Student: The target is an MbtH-like domain-containing protein from Streptomyces, possibly just one domain of it.

Its sequence: MVDSGRYHLLLTSDGRAVQHGWWHREEVARDKYRRWIGEYGSMPDARVTLTDDETSDVMAVWPDQQ

The starting 80-residue minibinder: SRRLIKLIIRIQRKRIRRLRRLNRRKGLNKMKELILKILEIILDLIELIGIDSEEAFDEIVKAISKIIANNGLDELEDEQ

Predicted starting complex, target first:
């Protein structure tokens, strides 16, 4: 099995996957989470989701639920 | 929509071209260069042929991203 990083980042816009990333370290993945929000947050209905693929936990979602 | 799909392809192409540039700066790994060239060709073909299924397009984007991650190419973006 090919092994990507534990921490998965997904950017969607209008429900379409725009970009995925995987990193092995949480700190790196959280930095990318913030950067993608800054770079792509103006896309239509943009959403960024950070997931721990090992535990299946959703660690962060932007924008936050209201 | 076809406009969003074209934008996504453009974003992916820019990412791949950035990764190729970084790979050259970090001492050009020939296998990584070949993989990135193949991904760029795949994006060109997808844009030329068109994809009818949004689900198929989503899987292709995920597959391209997974190939990048599995070959250590995501780590090229981690600054100097």
């Amino acid at each position: 099995m090919v092994d990507s990083g534990r921490y998965h980042l997904l950017l969607t816009s209008d429900g379409r996957a725009v970009q995925h990333g995987w990193w092995h370290r949480e700190e790196v993945a959280r930095d990318k989470y913030r950067r993608w929000i800054g770079e792509y947050g103006s896309m239509p209905d943009a959403r960024v989701t950070l997931t721990d693929d090992e535990t299946s936990d959703v660690m962060a979602v932007w924008p936050d639920q209201q | 929509s076809r406009r969003l799909i074209k934008l996504i392809i453009r974003i992916q192409r820019k990412r791949i071209r950035r990764l190729r540039r970084l790979n050259r700066r970090k001492g050009l790994n020939k296998m990584k260069e070949l993989i990135l060239k193949i991904l760029e060709i795949i994006l060109d073909l997808i844009e030329l042929i068109g994809i009818d299924s949004e689900e198929a397009f989503d899987e292709i984007v995920k597959a391209i991203s997974k190939i990048i991650a599995n070959n250590g190419l995501d780590e090229l973006e981690d600054e100097q």

Where is the site?

Tutor: Mainly along target strand residues R16 to W23, with S4 and M43 in loops and V28, K32 and Y40 in helical structure. All structures and binding effects here are computed, not measured. Each candidate carries swaps in the binder and is compared with the reference, the best design so far.

Student: What about L4F with K62H? L4, in helix 1, touches target S13 and R16; K62, in helix 3, touches target H20.

Tutor: Computed binding goes down. Both new residues keep the same partners, so the contacts don't explain it.

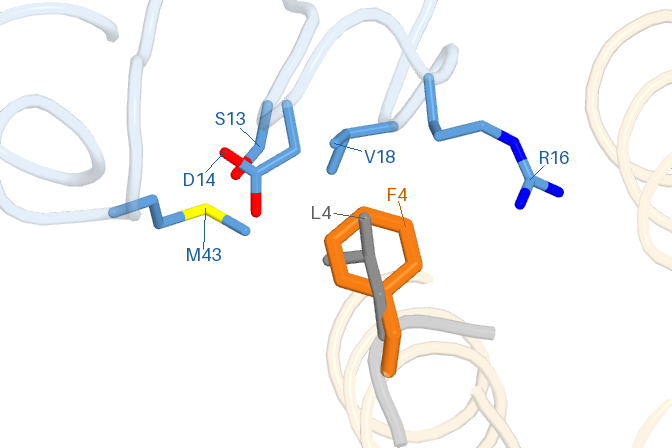
L4F near target S13, R16 and V18, with the old side chain gray, the new orange and target residues blue. Only one of the repeated predictions is pictured each time, with dashes for its possible hydrogen bonds; some don't hold up in repeat predictions, and the text doesn't count them.

Student: V61Q with K62R? V61 grazes target A17 through H20, and K62 rests on H20.

Tutor: The calculation strongly disfavors them. Q61 hydrogen-bonds to the target's V18 backbone, but R62 hardly reaches H20, and contacts with target S13 and K32 disappear. Those losses may outweigh the new bond.

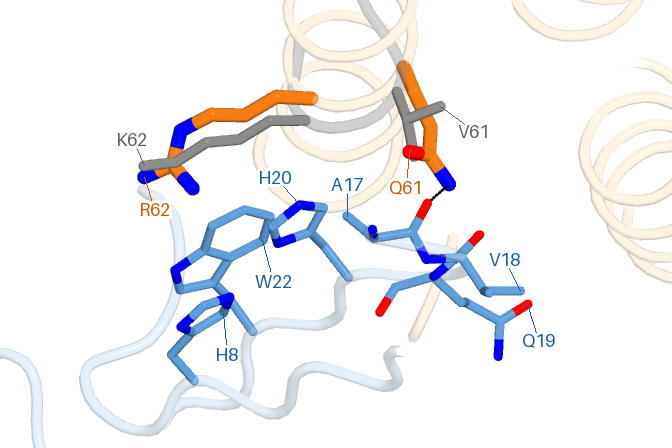
V61Q and K62R with target V18, H20 and W22.

Student: V61W with A69W? V61 makes only glancing contact, while A69 sits against target S4 and W22.

Tutor: Computed binding falls sharply. W61 remains marginal; W69 spreads across target D3 to G5, W22 and H24. Binder I11 loses target V18, and binder R15 loses Q19 and H20, suggesting that the bulk displaces helix 1.

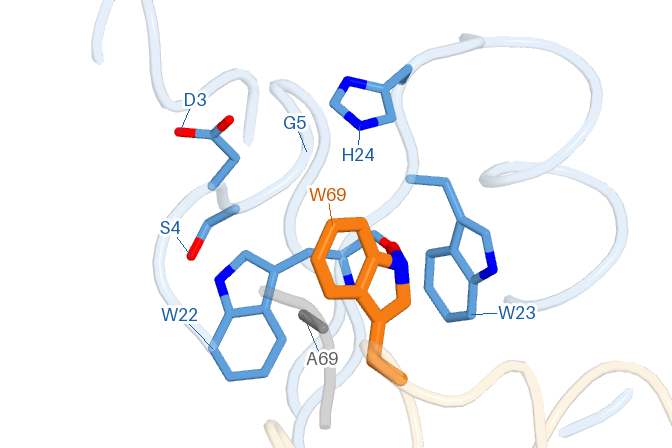
A69W with target S4, W22 and H24.

Student: F57L with D78E? F57 has no steady target partner; D78, in helix 4, touches target V28.

Tutor: Computed binding is about level, so the reference stays. L57 still lacks a partner and E78 still meets V28, which fits the small effect.

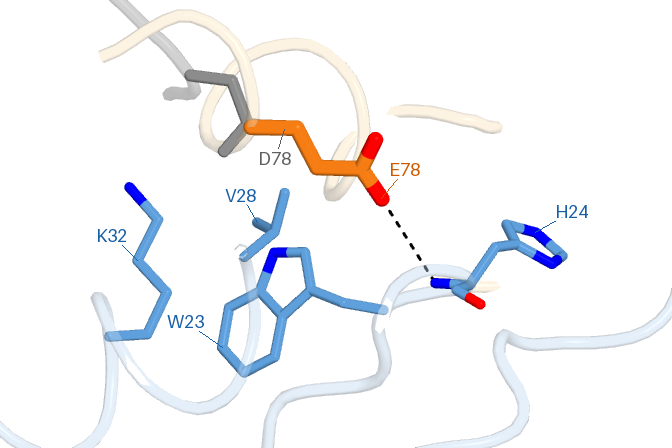
D78E with target V28 and K32.

Student: E54W with S65Q? E54 has a salt bridge and a backbone hydrogen bond to target R16; S65 hydrogen-bonds to the target's H20 backbone.

Tutor: This candidate is heavily disfavored by the calculation. Both residues still touch their partners, but those polar bonds vanish. Glutamine may be too long to bond where serine's hydroxyl does.

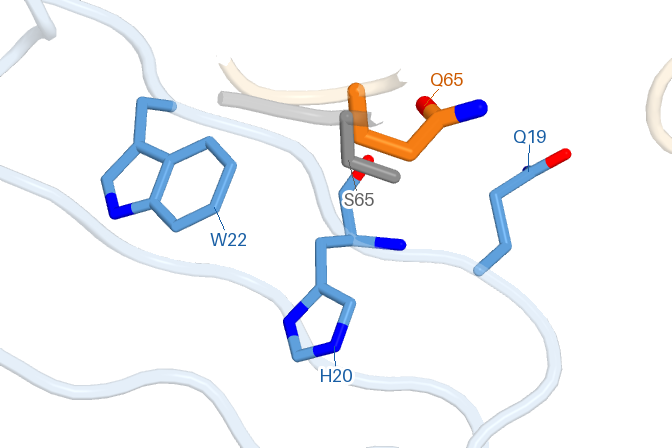
S65Q with target Q19, H20 and W22.

Student: D58E with D74N? D58 forms a salt bridge with target R16; D74 bonds to the target's W22 backbone and touches W23.

Tutor: Computed binding goes up, and both swaps enter the reference. The longer E58 keeps the bridge and reaches the target's A17 backbone, while N74 bonds to the backbones of target S4 and W22. Its amide can both donate and accept hydrogen bonds, which may help, though neither swap is isolated.

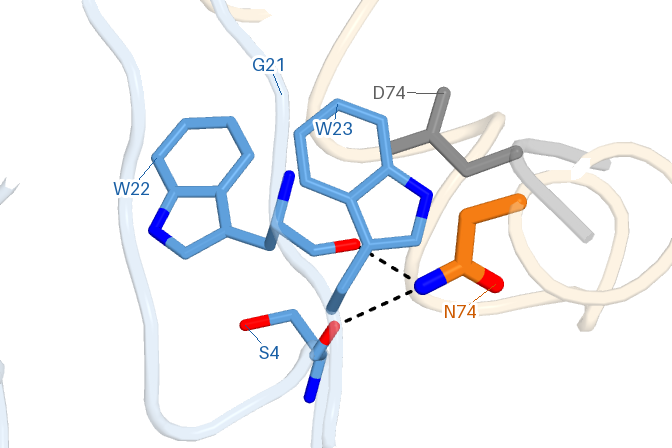
D74N with target S4, W22 and W23.

Student: Q12L with E58K? Q12 bonds to the target's V18 backbone; E58 holds target R16 and A17.

Tutor: There is a large drop in computed binding. Leucine's side chain cannot make that bond, and K58 has no steady contact, plausibly because the positive R16 repels it.

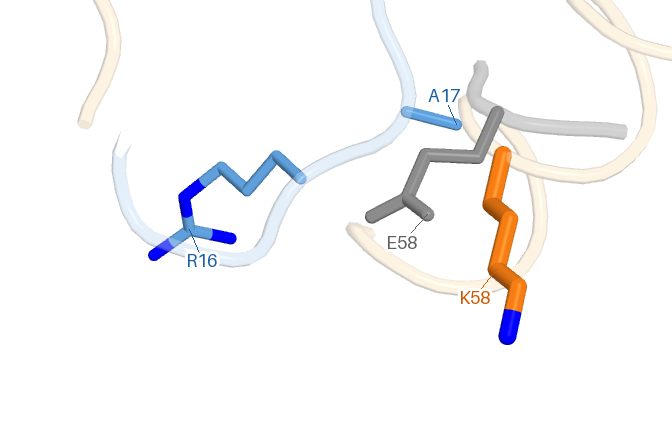
E58K with target R16 and A17.

Student: S65Y with N70V? S65 bonds to the target's H20 backbone, and N70 now touches target V2.

Tutor: The calculation disfavors the pair. Y65 lies on target Q19 and H20 without that bond, and V70 touches target V2 and S4. Binder Q12 and R15 also lose their bonds to the strand, perhaps crowded by the ring.

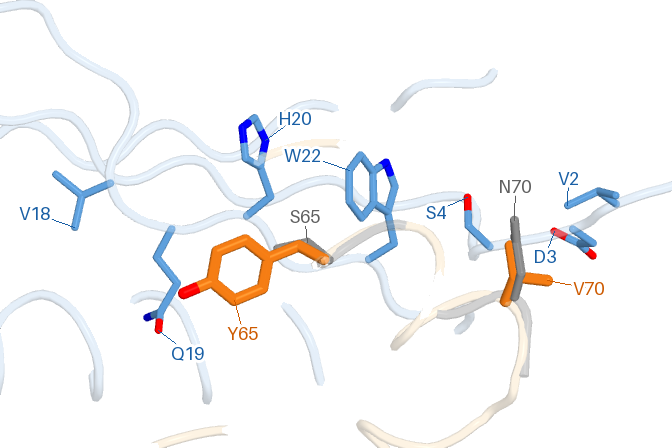
S65Y and N70V with target V2, S4, Q19 and H20.

Student: K62L with E77W? K62 lies against target H20 and W22; E77's backbone bonds to target K32.

Tutor: Computed binding declines. L62 keeps only H20, and W77 merely brushes K32. Either loss could be responsible.

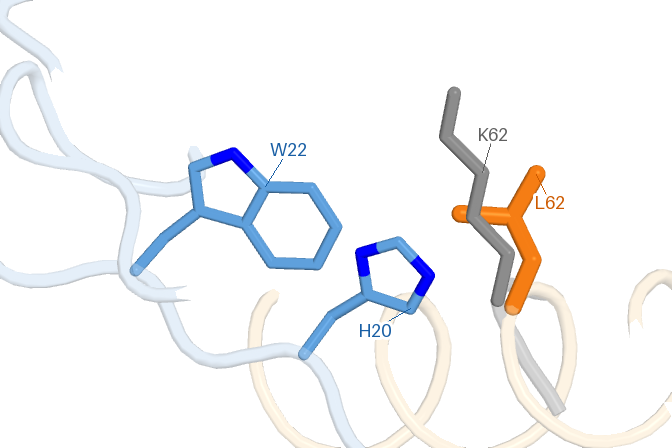
K62L with target H20 and W22.

Student: E54Y with V61S? E54 pairs with target R16; V61 skims target V18 and H20.

Tutor: These are disfavored in the calculation. Y54 trades the salt bridge for a bond to the target's A17 backbone, and S61 stays peripheral. Binder I11 loses target M43 and binder Q12 its V18 bond, so helix 1 may sit less well.

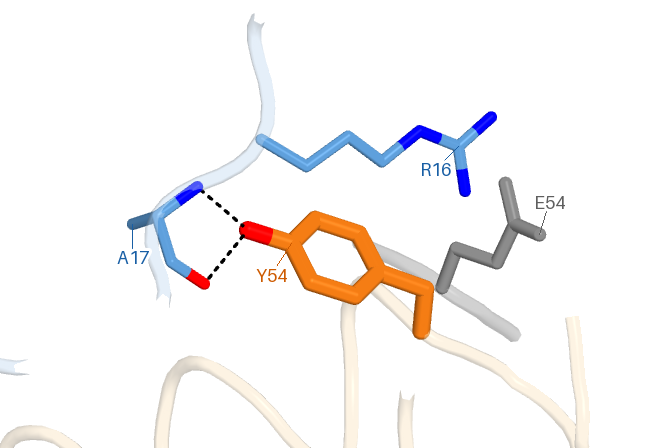
E54Y with target R16 and A17.

Student: N70M with E75S? N70 touches target V2; E75 scarcely reaches target H24.

Tutor: Computed binding is essentially unchanged, and the reference stands. M70 shifts to target S4, S75 has no steady partner, and binder E58 loses its bond to target A17, apparently at little net cost.

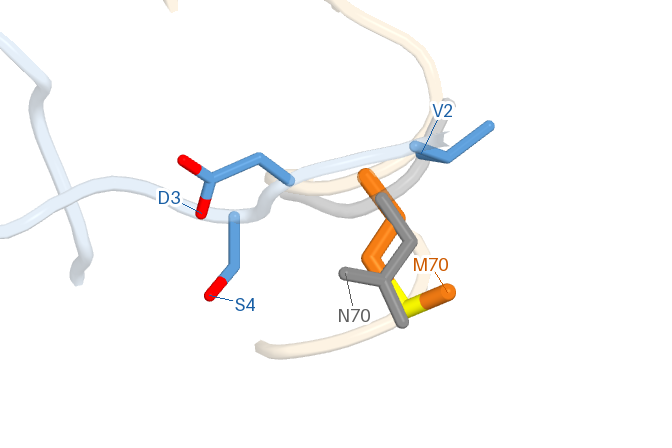
N70M with target V2, D3 and S4.

Student: K66E with A69Q? K66 hydrogen-bonds to target S4 and lies on W22; A69 touches both.

Tutor: Computed binding goes far down. E66 touches target V2 and W22 but loses the S4 bond, while Q69 keeps alanine's partners. Charge reversal could matter, as could crowding at 69, which would also fit A69W.

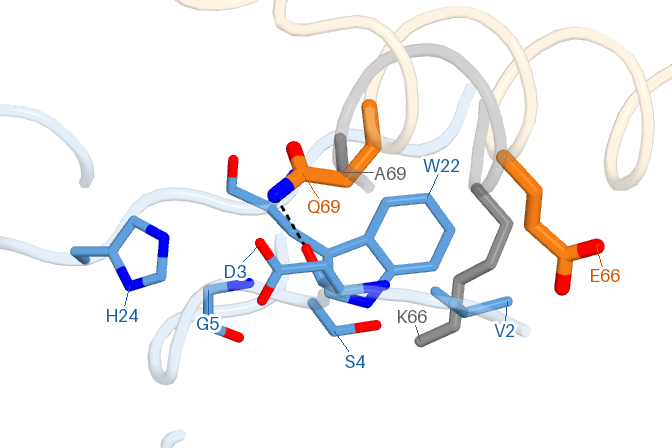
K66E and A69Q with target V2, S4 and W22.

Student: I11V with K66G? I11 rests on target Y40 and M43, and K66 on target W22, with its bond to S4.

Tutor: The calculation prefers the reference. V11 keeps both partners and adds target V18, but G66 loses the bond and most of its packing. Glycine also tends to destabilize helices, making it a plausible but unproven cause.

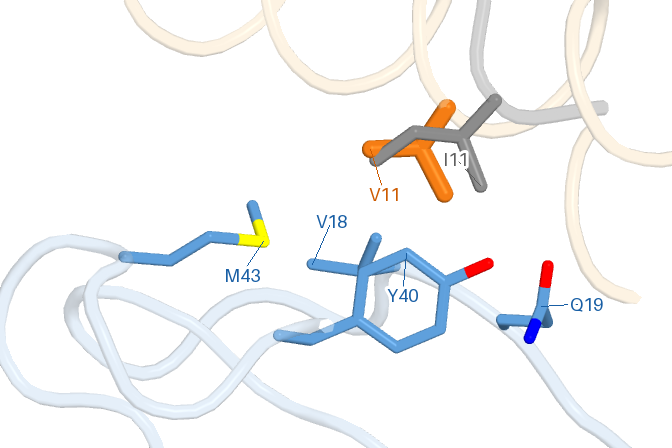
I11V with target V18, Y40 and M43.

Student: L4D with E54D? Both old residues touch target R16, E54 with a salt bridge.

Tutor: Computed binding drops. D54 keeps a bridge, but D4 hardly meets R16, and binder E58 loses its bridge and its bond to target A17. The area around R16 may need nonpolar packing more than extra negative charge.

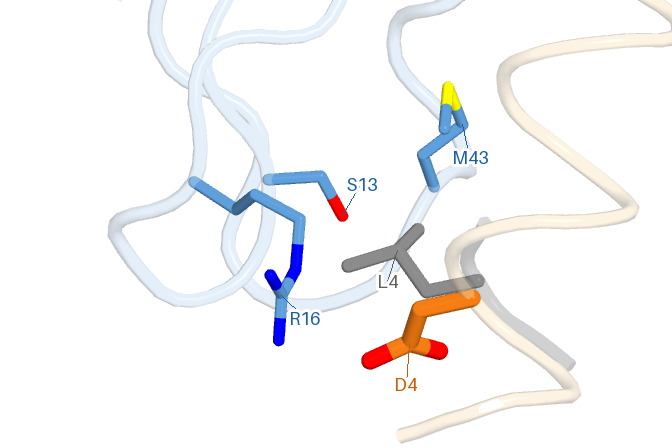
L4D with target S13, R16 and M43.

Student: L4F with D78A? L4 contacts target R16, and D78 target V28.

Tutor: The calculation favors this candidate, which becomes the reference. F4 covers target S13, R16 and V18, and A78 keeps V28, although binder E58 loses its polar bonds. Better nonpolar contact is a likely reason. Since L4F was disfavored alongside K62H, the accompanying swap or the background evidently matters.

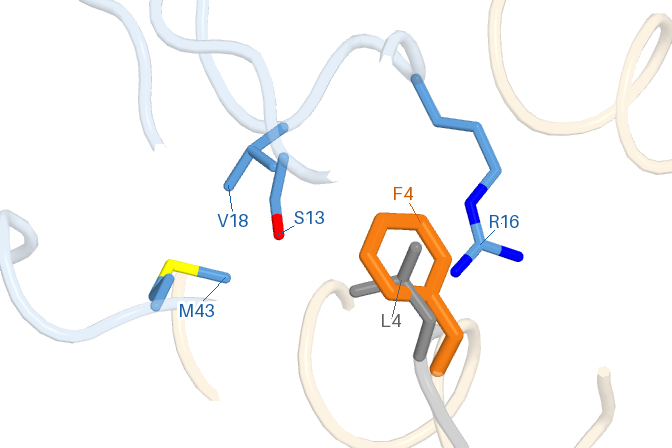
L4F with target S13, R16 and V18.

Student: I8V with E54V? I8 sits on target V18; E54 lies against target R16 and forms a salt bridge with it.

Tutor: Computed binding rises, and the reference takes both swaps. V8 keeps V18, V54 rests on R16, and binder E58 regains its bond to target A17, though binder F4 leaves target S13. The bridge is dispensable here; smaller side chains may let the helices settle better.

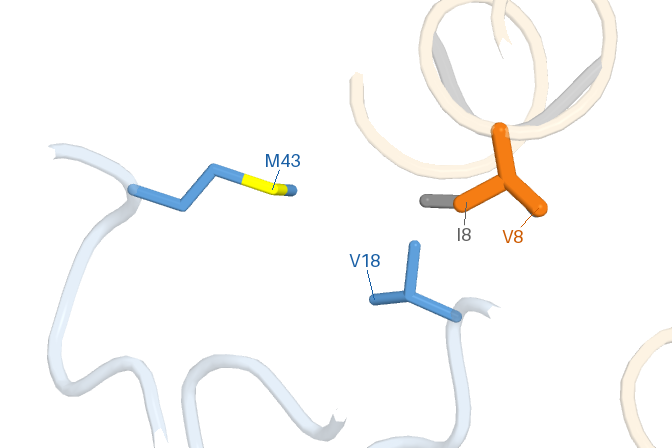
I8V with target V18 and M43.

Student: F4M with E75D? F4 covers target R16 and V18; E75 just grazes target H24.

Tutor: That sends computed binding down. M4 touches only target S13, and D75 has no steady partner. Losing the ring's packing is the likelier explanation.

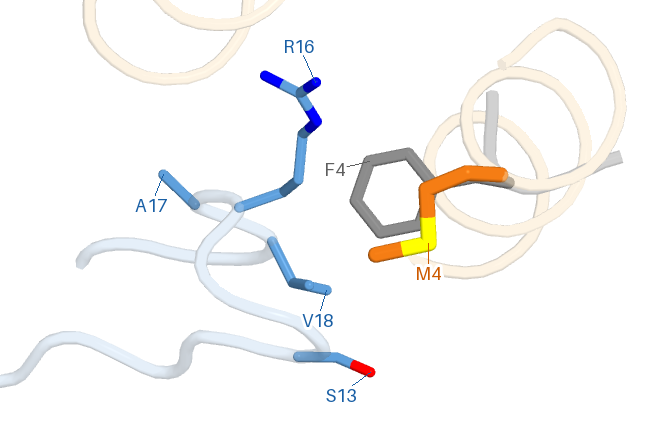
F4M with target S13, R16 and V18.

Student: N70T with E77A? N70 touches target V2, and E77's backbone bonds to target K32.

Tutor: The pair is disfavored by the calculation. T70 touches V2 and target S4, and A77 keeps the backbone bond. The cost may be indirect: binder N74 loses bonds to target S4 and W23, and binder A78 leaves target V28.

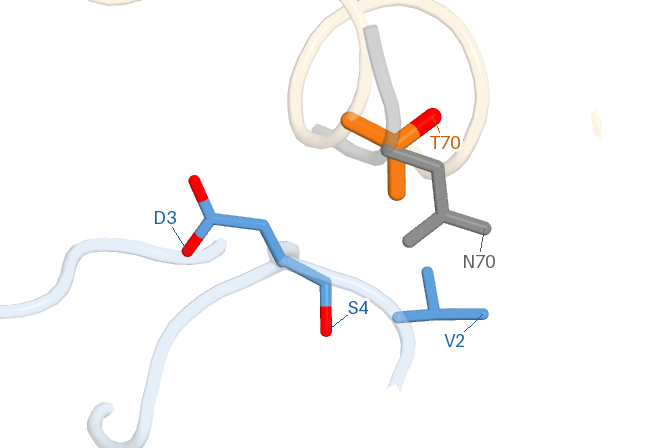
N70T with target V2, D3 and S4.

Student: Which design is best overall?

Tutor: The one carrying L4F, I8V, E54V, D58E, D74N and D78A. Its computed binding is far above the start's, and its interface is confidently predicted.

Its sequence: SRRFIKLVIRIQRKRIRRLRRLNRRKGLNKMKELILKILEIILDLIELIGIDSVEAFEEIVKAISKIIANNGLNELEAEQ

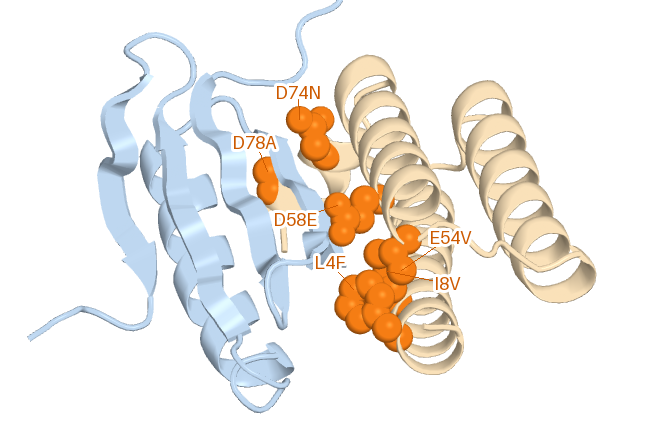
The final complex, with the target pale blue, the binder pale orange and side chains that differ from the start as orange spheres.

Student: What does this target want from a binder?

Tutor: The predictions favor a nonpolar face on helix 1, with F4, L7, V8 and I11 covering target R16, V18, Y40 and M43. They also favor hydrogen bonds to the target's backbone: binder Q12 to V18, E58 to A17, R15 and S65 to H20, and N74 to S4 and W22.

In the best model, binder K62 and K66 lie on target W22, and binder K14 and R18 pair with target E39. Small nonpolar side chains suffice at binder 54 and 78, against target R16 and V28.

The predictions disfavor candidates with larger residues at binder 61, 65 or 69, aspartate at 4, lysine at 58, or replacements for the lysines at 62 and 66. Because the swaps come in pairs, each single-position preference remains an inference.